Biochemist: The target is a DUF503 domain-containing protein from a Bacillota bacterium: MYVLSCLVTVCVLGSESLKDKRKVVKSIIERLKAKFNLSVAEIGLQESRCDAEIGCAVVSNDPGFAHNVIEAAVRFIESDCRVEVLKIDRI

The starting antibody Fv, numbered sequentially along each chain, is: VH: EVQLVESGGGLIQPGGSLRLSCAASGFTVSRYEMSWVRQAPGKGLEWVSVITKSGSTNYADSVKGRFTISRDNSKNTLYLQMSSLRAEDTAVYYCARTPGPDGYYWGQGTMVTVSS VL: DIQMTQSPFTLSASVGDRVTITCRASQSGLGILNWYQQKPGKAPKLLIYADTELLSGVPSRFSGSESGTDFTLTISSLQPEDFATYYCQQDFFYTYTFGQGTKVEIK

Structure prediction before any mutation:
């Protein structure tokens, strides 16, 4: 059994309030859940006006598949024009 | 204002080499993923190559081993070095910045003709 | 490489029609889809990024959706300026693949 995870730190571009940031982050998380079979949540920087920390995790009996899901989620976040990825921590 | 200006296109014989340039202004090239995309006359779009923010590169199978994408951050310029050119490489070549919060940007393109 | 099968190749429509263009990925998809519009002699314009996100400044009559490996661009009420060629483009781990294109023509 393989469990892979990552932490993706993003900056919400053009955010002027905590409400603006949370709206974008919630949208990204909902879309990640809809597109991928993985666990995802905002896990840090909840009180930052601009930055957010998004955690993703997958379980599989195939380590190649687990790796691909994590990397696809990272790419999906990177492809969203509303954010800039600041840091990626793979666990 | 974001602008991308391609240059270096022209007529070249098969087997020849050519370097395309893309001068960027209004943003820093190294902060974005940058791509080359080509379009043969009357045909669809074909992705050629990408360089990531970290400098990692990838290529379409049709050009791998013959084309090299690079950038010069001091000149804020993207390059495509093309070698072993073939007739099927004839196309308009676009420099493109991948999508961001202020949209996307493509240059006007530069024409490369590979003919005897 | 991954193939994107775009349909229809050509579409004839009238102003006001609802237009639907479909791209199918060759594999069930971890890939991300973008939609571009291109007019003759011009560089392409991005309409939709990251499957369903409408780019700022693009009219709300454009929308994107996905179901499994099927990705759809919809124009809810076609306008005269929408007659163009449309391309899907998949990003699969920094490998990009364009569909063959759909030319939308006036009936």

Structural biologist: All structures here, and all verdicts on binding, are computed rather than measured.

Biochemist: The first design combines VH Ser54 to Arg in CDR-H2 with VL Leu30 to Phe and Ile32 to Thr in CDR-L1. Ser54 has no stable contact; Leu30 touches target Phe36, Asn68 and Ala72, and Ile32 touches target Arg75, Phe76 and Ser79. What happens?

Structural biologist: The modelled interaction gets weaker. Arg54 finds no partner and Phe30 adds target Phe65 and Val69, but Thr32 keeps only Phe76. Polar threonine may suit that nonpolar contact poorly.

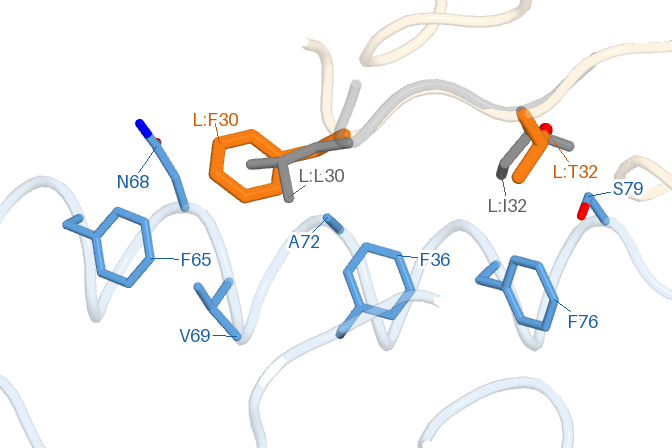
VL Leu30 to Phe and Ile32 to Thr near target Phe36, Ala72 and Phe76, with old side chains gray, new ones orange and target residues blue. In every panel, a dashed line is a polar contact in that particular model; the description keeps to bonds found in a majority of the models.

Biochemist: What about VL Gly29 to Met and Gly31 to Ser, in CDR-L1? Gly29 grazes target Lys35, and Gly31's backbone hydrogen-bonds to it.

Structural biologist: This scores below the incumbent, still the starting design. Ser31 preserves the bond and Met29 reaches target Phe65, so contacts don't explain the decline.

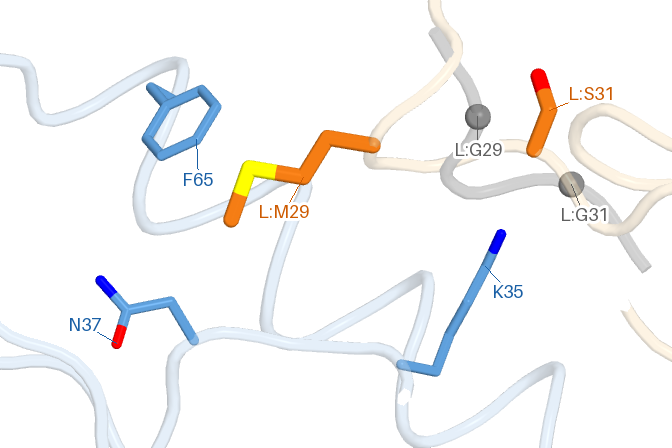
VL Gly29 to Met and Gly31 to Ser beside target Lys35 and Phe65.

Biochemist: And VL Gly29 to Leu, Tyr49 to His and Glu53 to Gln? Gly29 brushes target Lys35, framework Tyr49 lies against target Asp80 and Cys81, and CDR-L2's Glu53 forms salt bridges with target Arg31 and Arg82.

Structural biologist: It comes out behind in the prediction. Leu29 adds nothing, His49 shifts to target Ser79, and Gln53 hydrogen-bonds to Asp80 and Cys81's backbone. Those bonds probably cannot replace two salt bridges.

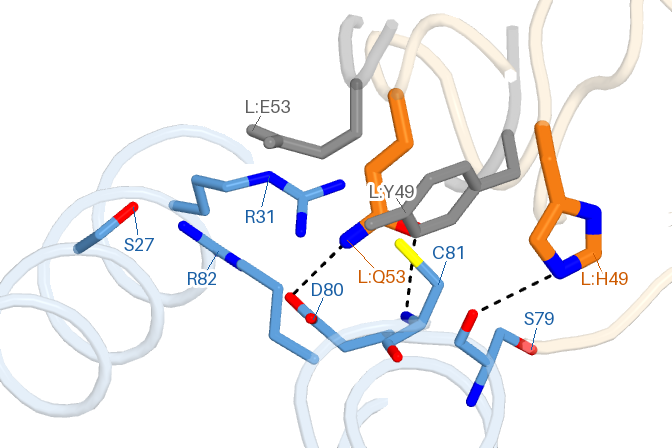
VL Glu53 to Gln and Tyr49 to His near target Arg31, Ser79, Asp80 and Arg82.

Biochemist: Next are VH Pro99 to Val in CDR-H3, VL Gly31 to Ser, and VL Thr52 to Ser in CDR-L2. Pro99 skims target Cys81, Gly31 bonds to target Lys35, and Thr52 hardly reaches target Arg31.

Structural biologist: The combination is predicted to be beneficial and becomes the incumbent. Val99 lightly touches target Arg75, Glu78 and Ser79, Ser31 retains its backbone bond, and Ser52 hydrogen-bonds to Arg31. That new bond may help, though no mutation is isolated.

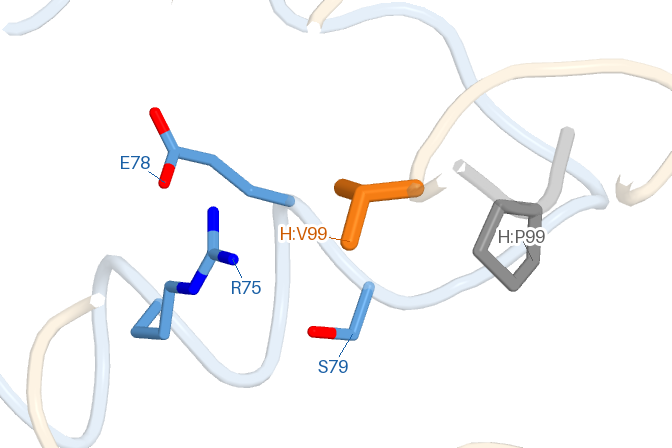
VH Pro99 to Val near target Arg75, Glu78 and Ser79, with the old binder overlaid on the new pose.

Biochemist: How do VL Leu30 to Pro and Phe93 to Val fare? Leu30 now covers target Phe36, Asn68, Val69 and Ala72; Phe93, in CDR-L3, covers target Asn68, Glu71 and Ala72.

Structural biologist: The modelled interaction gets much weaker. Pro30 keeps only Phe36 and Ala72, Val93 scarcely reaches its partners, and VL Ile32 loses target Ser79. Smaller side chains apparently leave this helix poorly covered.

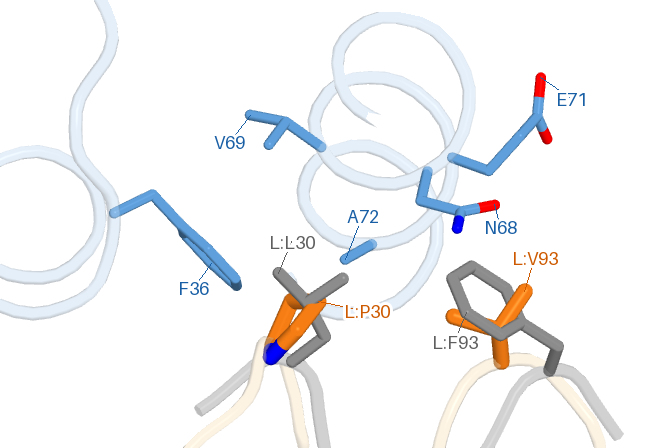
VL Leu30 to Pro and Phe93 to Val beside target Phe36, Asn68, Glu71 and Ala72.

Biochemist: Consider VL Ile32 to Leu and Ser52 to Asn. Ile32 rests on target Arg75, Phe76 and Ser79; Ser52 bonds to target Arg31.

Structural biologist: The pair is predicted to be deleterious. Asn52 keeps the bond, but Leu32 trades Ser79 for target Lys35, and VL Ala50 loses Phe76. Leucine branches farther from the backbone, which may disturb the fit.

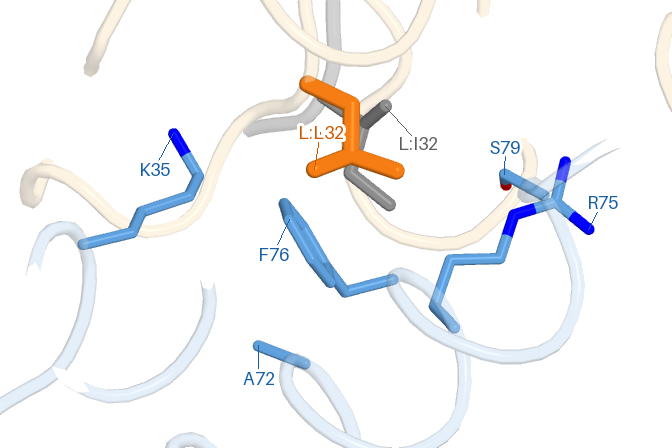
VL Ile32 to Leu among target Lys35, Arg75, Phe76 and Ser79.

Biochemist: What of VH Gly100 to Met and Tyr104 to Lys, in CDR-H3? Gly100 grazes target Glu78 and Cys81, and Tyr104 leans on Cys81.

Structural biologist: They are predicted to be neutral, so the incumbent stays. Met100 brushes target Leu13 and Cys81, while Lys104 has no lasting contact. Tyr104's packing may matter little.

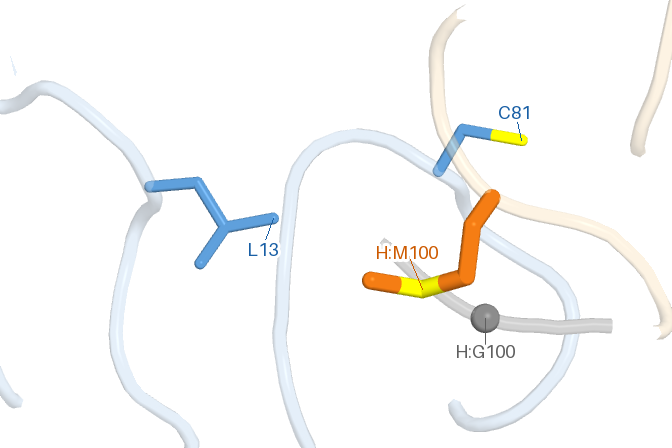
VH Gly100 to Met near target Leu13 and Cys81.

Biochemist: Take VL Asp51 to Tyr in CDR-L2 and Tyr94 to Asn in CDR-L3. Asp51 pairs with target Lys35; Tyr94 lies along target Arg75 and hydrogen-bonds to target Glu78.

Structural biologist: This scores far below the incumbent. The pose is too uncertain to read contacts, but removing both a complementary charge and an aromatic ring is plausibly costly.

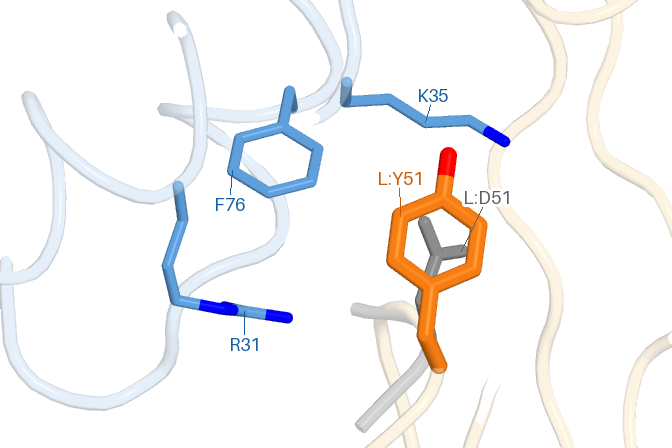
VL Asp51 to Tyr with target Arg31, Lys35 and Phe76.

Biochemist: And VL Leu30 to Gly, Tyr49 to Asn and Tyr94 to Ile? The originals touch, respectively, the target's Phe36 and Ala72 patch, its Asp80 and Cys81, and its Arg75 and Glu78.

Structural biologist: The design falls far behind in the prediction, again without a reliable pose. Shrinking three large side chains probably removes too much packing.

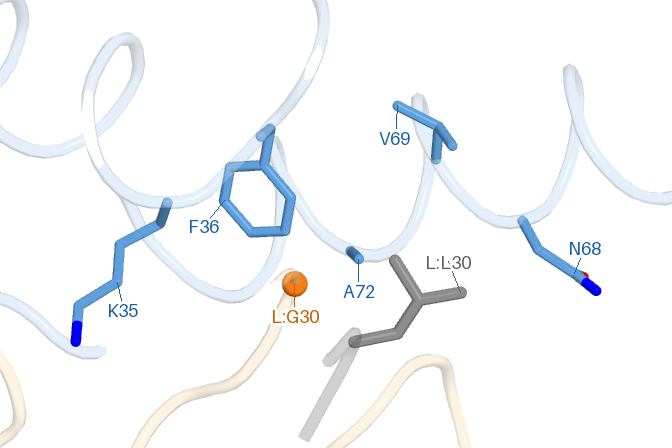
VL Leu30 to Gly with target Phe36, Asn68, Val69 and Ala72.

Biochemist: Then come VH Pro101 to His, VL Tyr49 to Trp and VL Tyr94 to Gln. Pro101, in CDR-H3, contacts target Leu13 and Glu84; the tyrosines sit as before.

Structural biologist: The predicted effect is strongly deleterious. Trp49 retains Asp80 and Cys81, but His101 loses Glu84 and Gln94 loses the Glu78 bond. VL Glu53's bridge to target Arg82 also goes, as does some packing by VL Ile32 and Asp51, suggesting a wider disturbance.

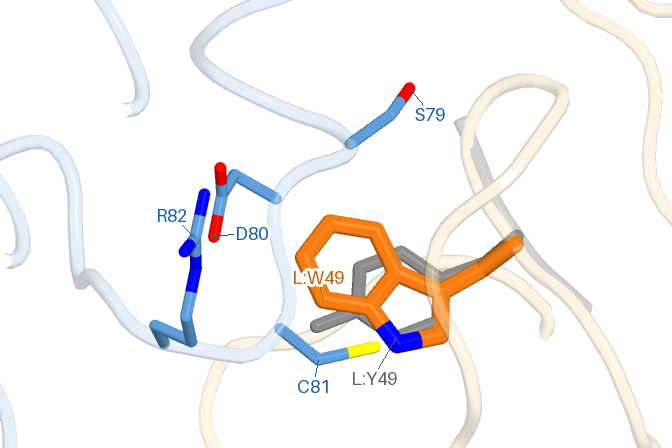
VL Tyr49 to Trp beside target Asp80, Cys81 and Arg82.

Biochemist: What about VL Gly29 to Gln and Tyr49 to Met? Gly29 skims target Lys35 and Phe36; Tyr49 covers target Asp80 and Cys81.

Structural biologist: The modelled interaction weakens. Gln29 holds no contact, and Met49 exchanges Asp80 for target Ser79. VL Glu53 stops packing against target Arg31 and approaches Asp80, where like charges may repel.

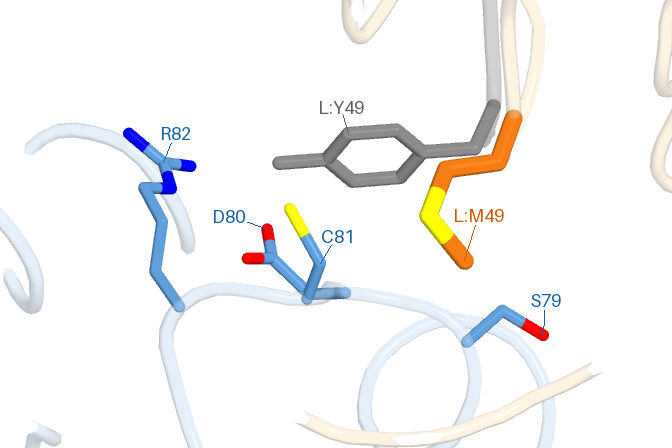
VL Tyr49 to Met near target Ser79, Asp80 and Cys81.

Biochemist: How about VH Asp102 to Phe, in CDR-H3, with VL Ile32 to Val? Asp102 shares a backbone hydrogen bond with target Cys81; Ile32 touches target Arg75, Phe76 and Ser79.

Structural biologist: This comes out ahead in the prediction and becomes the incumbent. Val32 keeps all three partners, though VL Asp51 loses its packing on target Lys35. Phe102 preserves the backbone bond and adds target Leu13, a hydrophobic contact that may explain the pair's gain.

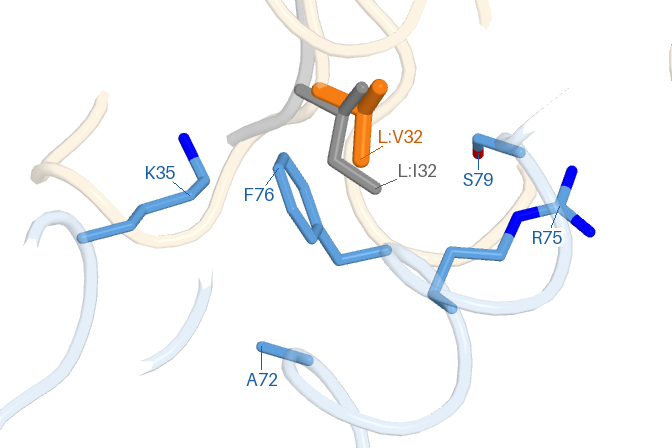
VL Ile32 to Val beside target Arg75, Phe76 and Ser79.

Biochemist: And VH Glu33 to Tyr with Pro101 to Met? Glu33, in CDR-H1, forms a salt bridge with target Arg75; Pro101 touches target Leu13 and Glu84.

Structural biologist: It scores below the incumbent. Met101 keeps both contacts, but Tyr33 bonds to target Glu78 instead, and VL Val32 loses Arg75 and target Ser79. Arg75 seems to favor an acidic partner.

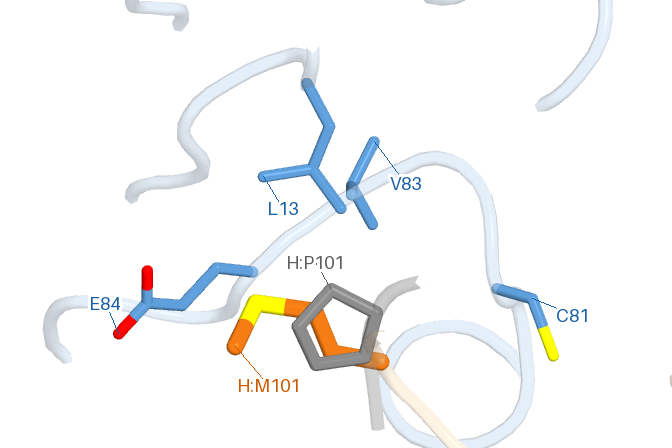
VH Pro101 to Met near target Leu13 and Glu84.

Biochemist: What happens with VL Leu30 to Phe and Thr95 to Ile? Leu30 currently touches target Phe36 and Ala72; Thr95, in CDR-L3, has no regular partner.

Structural biologist: The modelled interaction is about unchanged, and the incumbent stays. Phe30 adds target Phe65, Asn68 and Val69, Ile95 adds nothing, and VL Val32 loses target Ser79. Phenylalanine looks tolerated, which casts suspicion on the first design's other mutations.

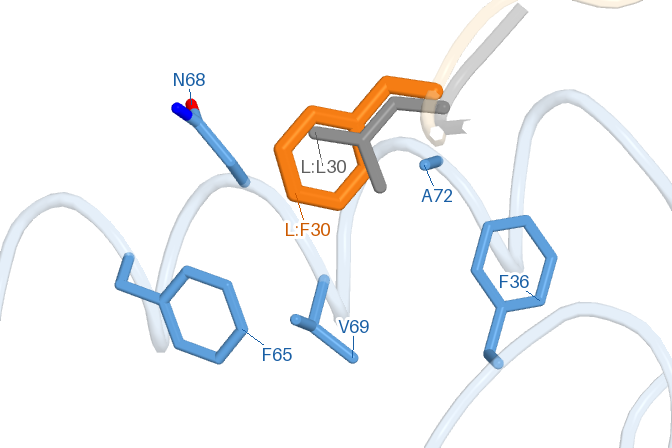
VL Leu30 to Phe among target Phe36, Phe65, Val69 and Ala72.

Biochemist: Now VH Val99 to Leu, VL Val32 to Leu and VL Glu53 to Gln? Val99 meets target Glu78, Val32 meets target Arg75, Phe76 and Ser79, and Glu53 bridges target Arg31 and Arg82.

Structural biologist: The design scores far below the incumbent. Leu99 moves to Ser79, Leu32 swaps Ser79 for target Lys35, and VL Ala50 again loses Phe76. Gln53 hydrogen-bonds to Arg31 but forfeits both bridges. Poorer fit and lost charge probably add up.

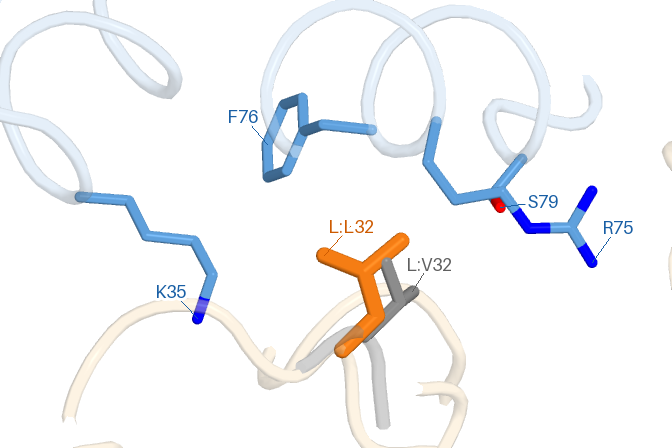
VL Val32 to Leu near target Lys35, Arg75, Phe76 and Ser79.

Biochemist: Which design is best overall?

Structural biologist: The one carrying VH Val99 and Phe102 with VL Ser31, Val32 and Ser52. It has a confidently modelled interface and is predicted to bind far better than the start: VH: EVQLVESGGGLIQPGGSLRLSCAASGFTVSRYEMSWVRQAPGKGLEWVSVITKSGSTNYADSVKGRFTISRDNSKNTLYLQMSSLRAEDTAVYYCARTVGPFGYYWGQGTMVTVSS VL: DIQMTQSPFTLSASVGDRVTITCRASQSGLSVLNWYQQKPGKAPKLLIYADSELLSGVPSRFSGSESGTDFTLTISSLQPEDFATYYCQQDFFYTYTFGQGTKVEIK

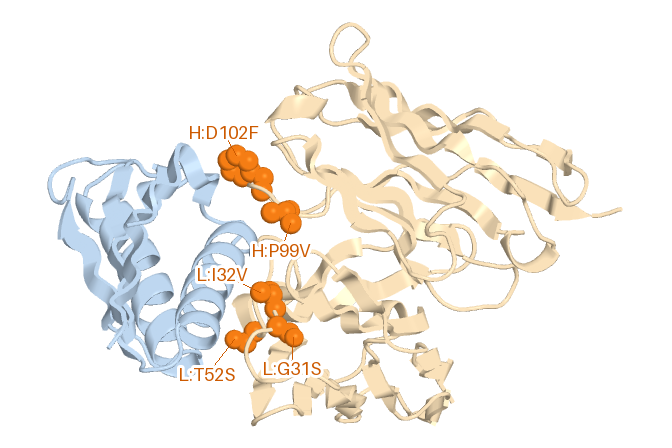
The final complex, target pale blue and binder pale orange, with side chains that differ from the start as orange spheres.

Biochemist: What does this target want from a binder?

Structural biologist: The predictions favor acids facing its basic residues: VH Glu33 and VL Asp91 at target Arg75, VL Asp51 at Lys35, and VL Glu53 at Arg31 and Arg82, with VL Ser52 also bonding to Arg31. They favor nonpolar packing too: leucine or phenylalanine at VL 30, valine or isoleucine at VL 32, VL Phe93 along the target helix, and VH Phe102 against target Leu13. VL Tyr49 and Tyr94 are worth keeping for the target surface from Arg75 to Cys81.

They disfavor removing those acids, shrinking VL 30 or 93, placing leucine or threonine at VL 32, and enlarging VL Gly29. Since mutations always come in groups, each individual preference remains an inference.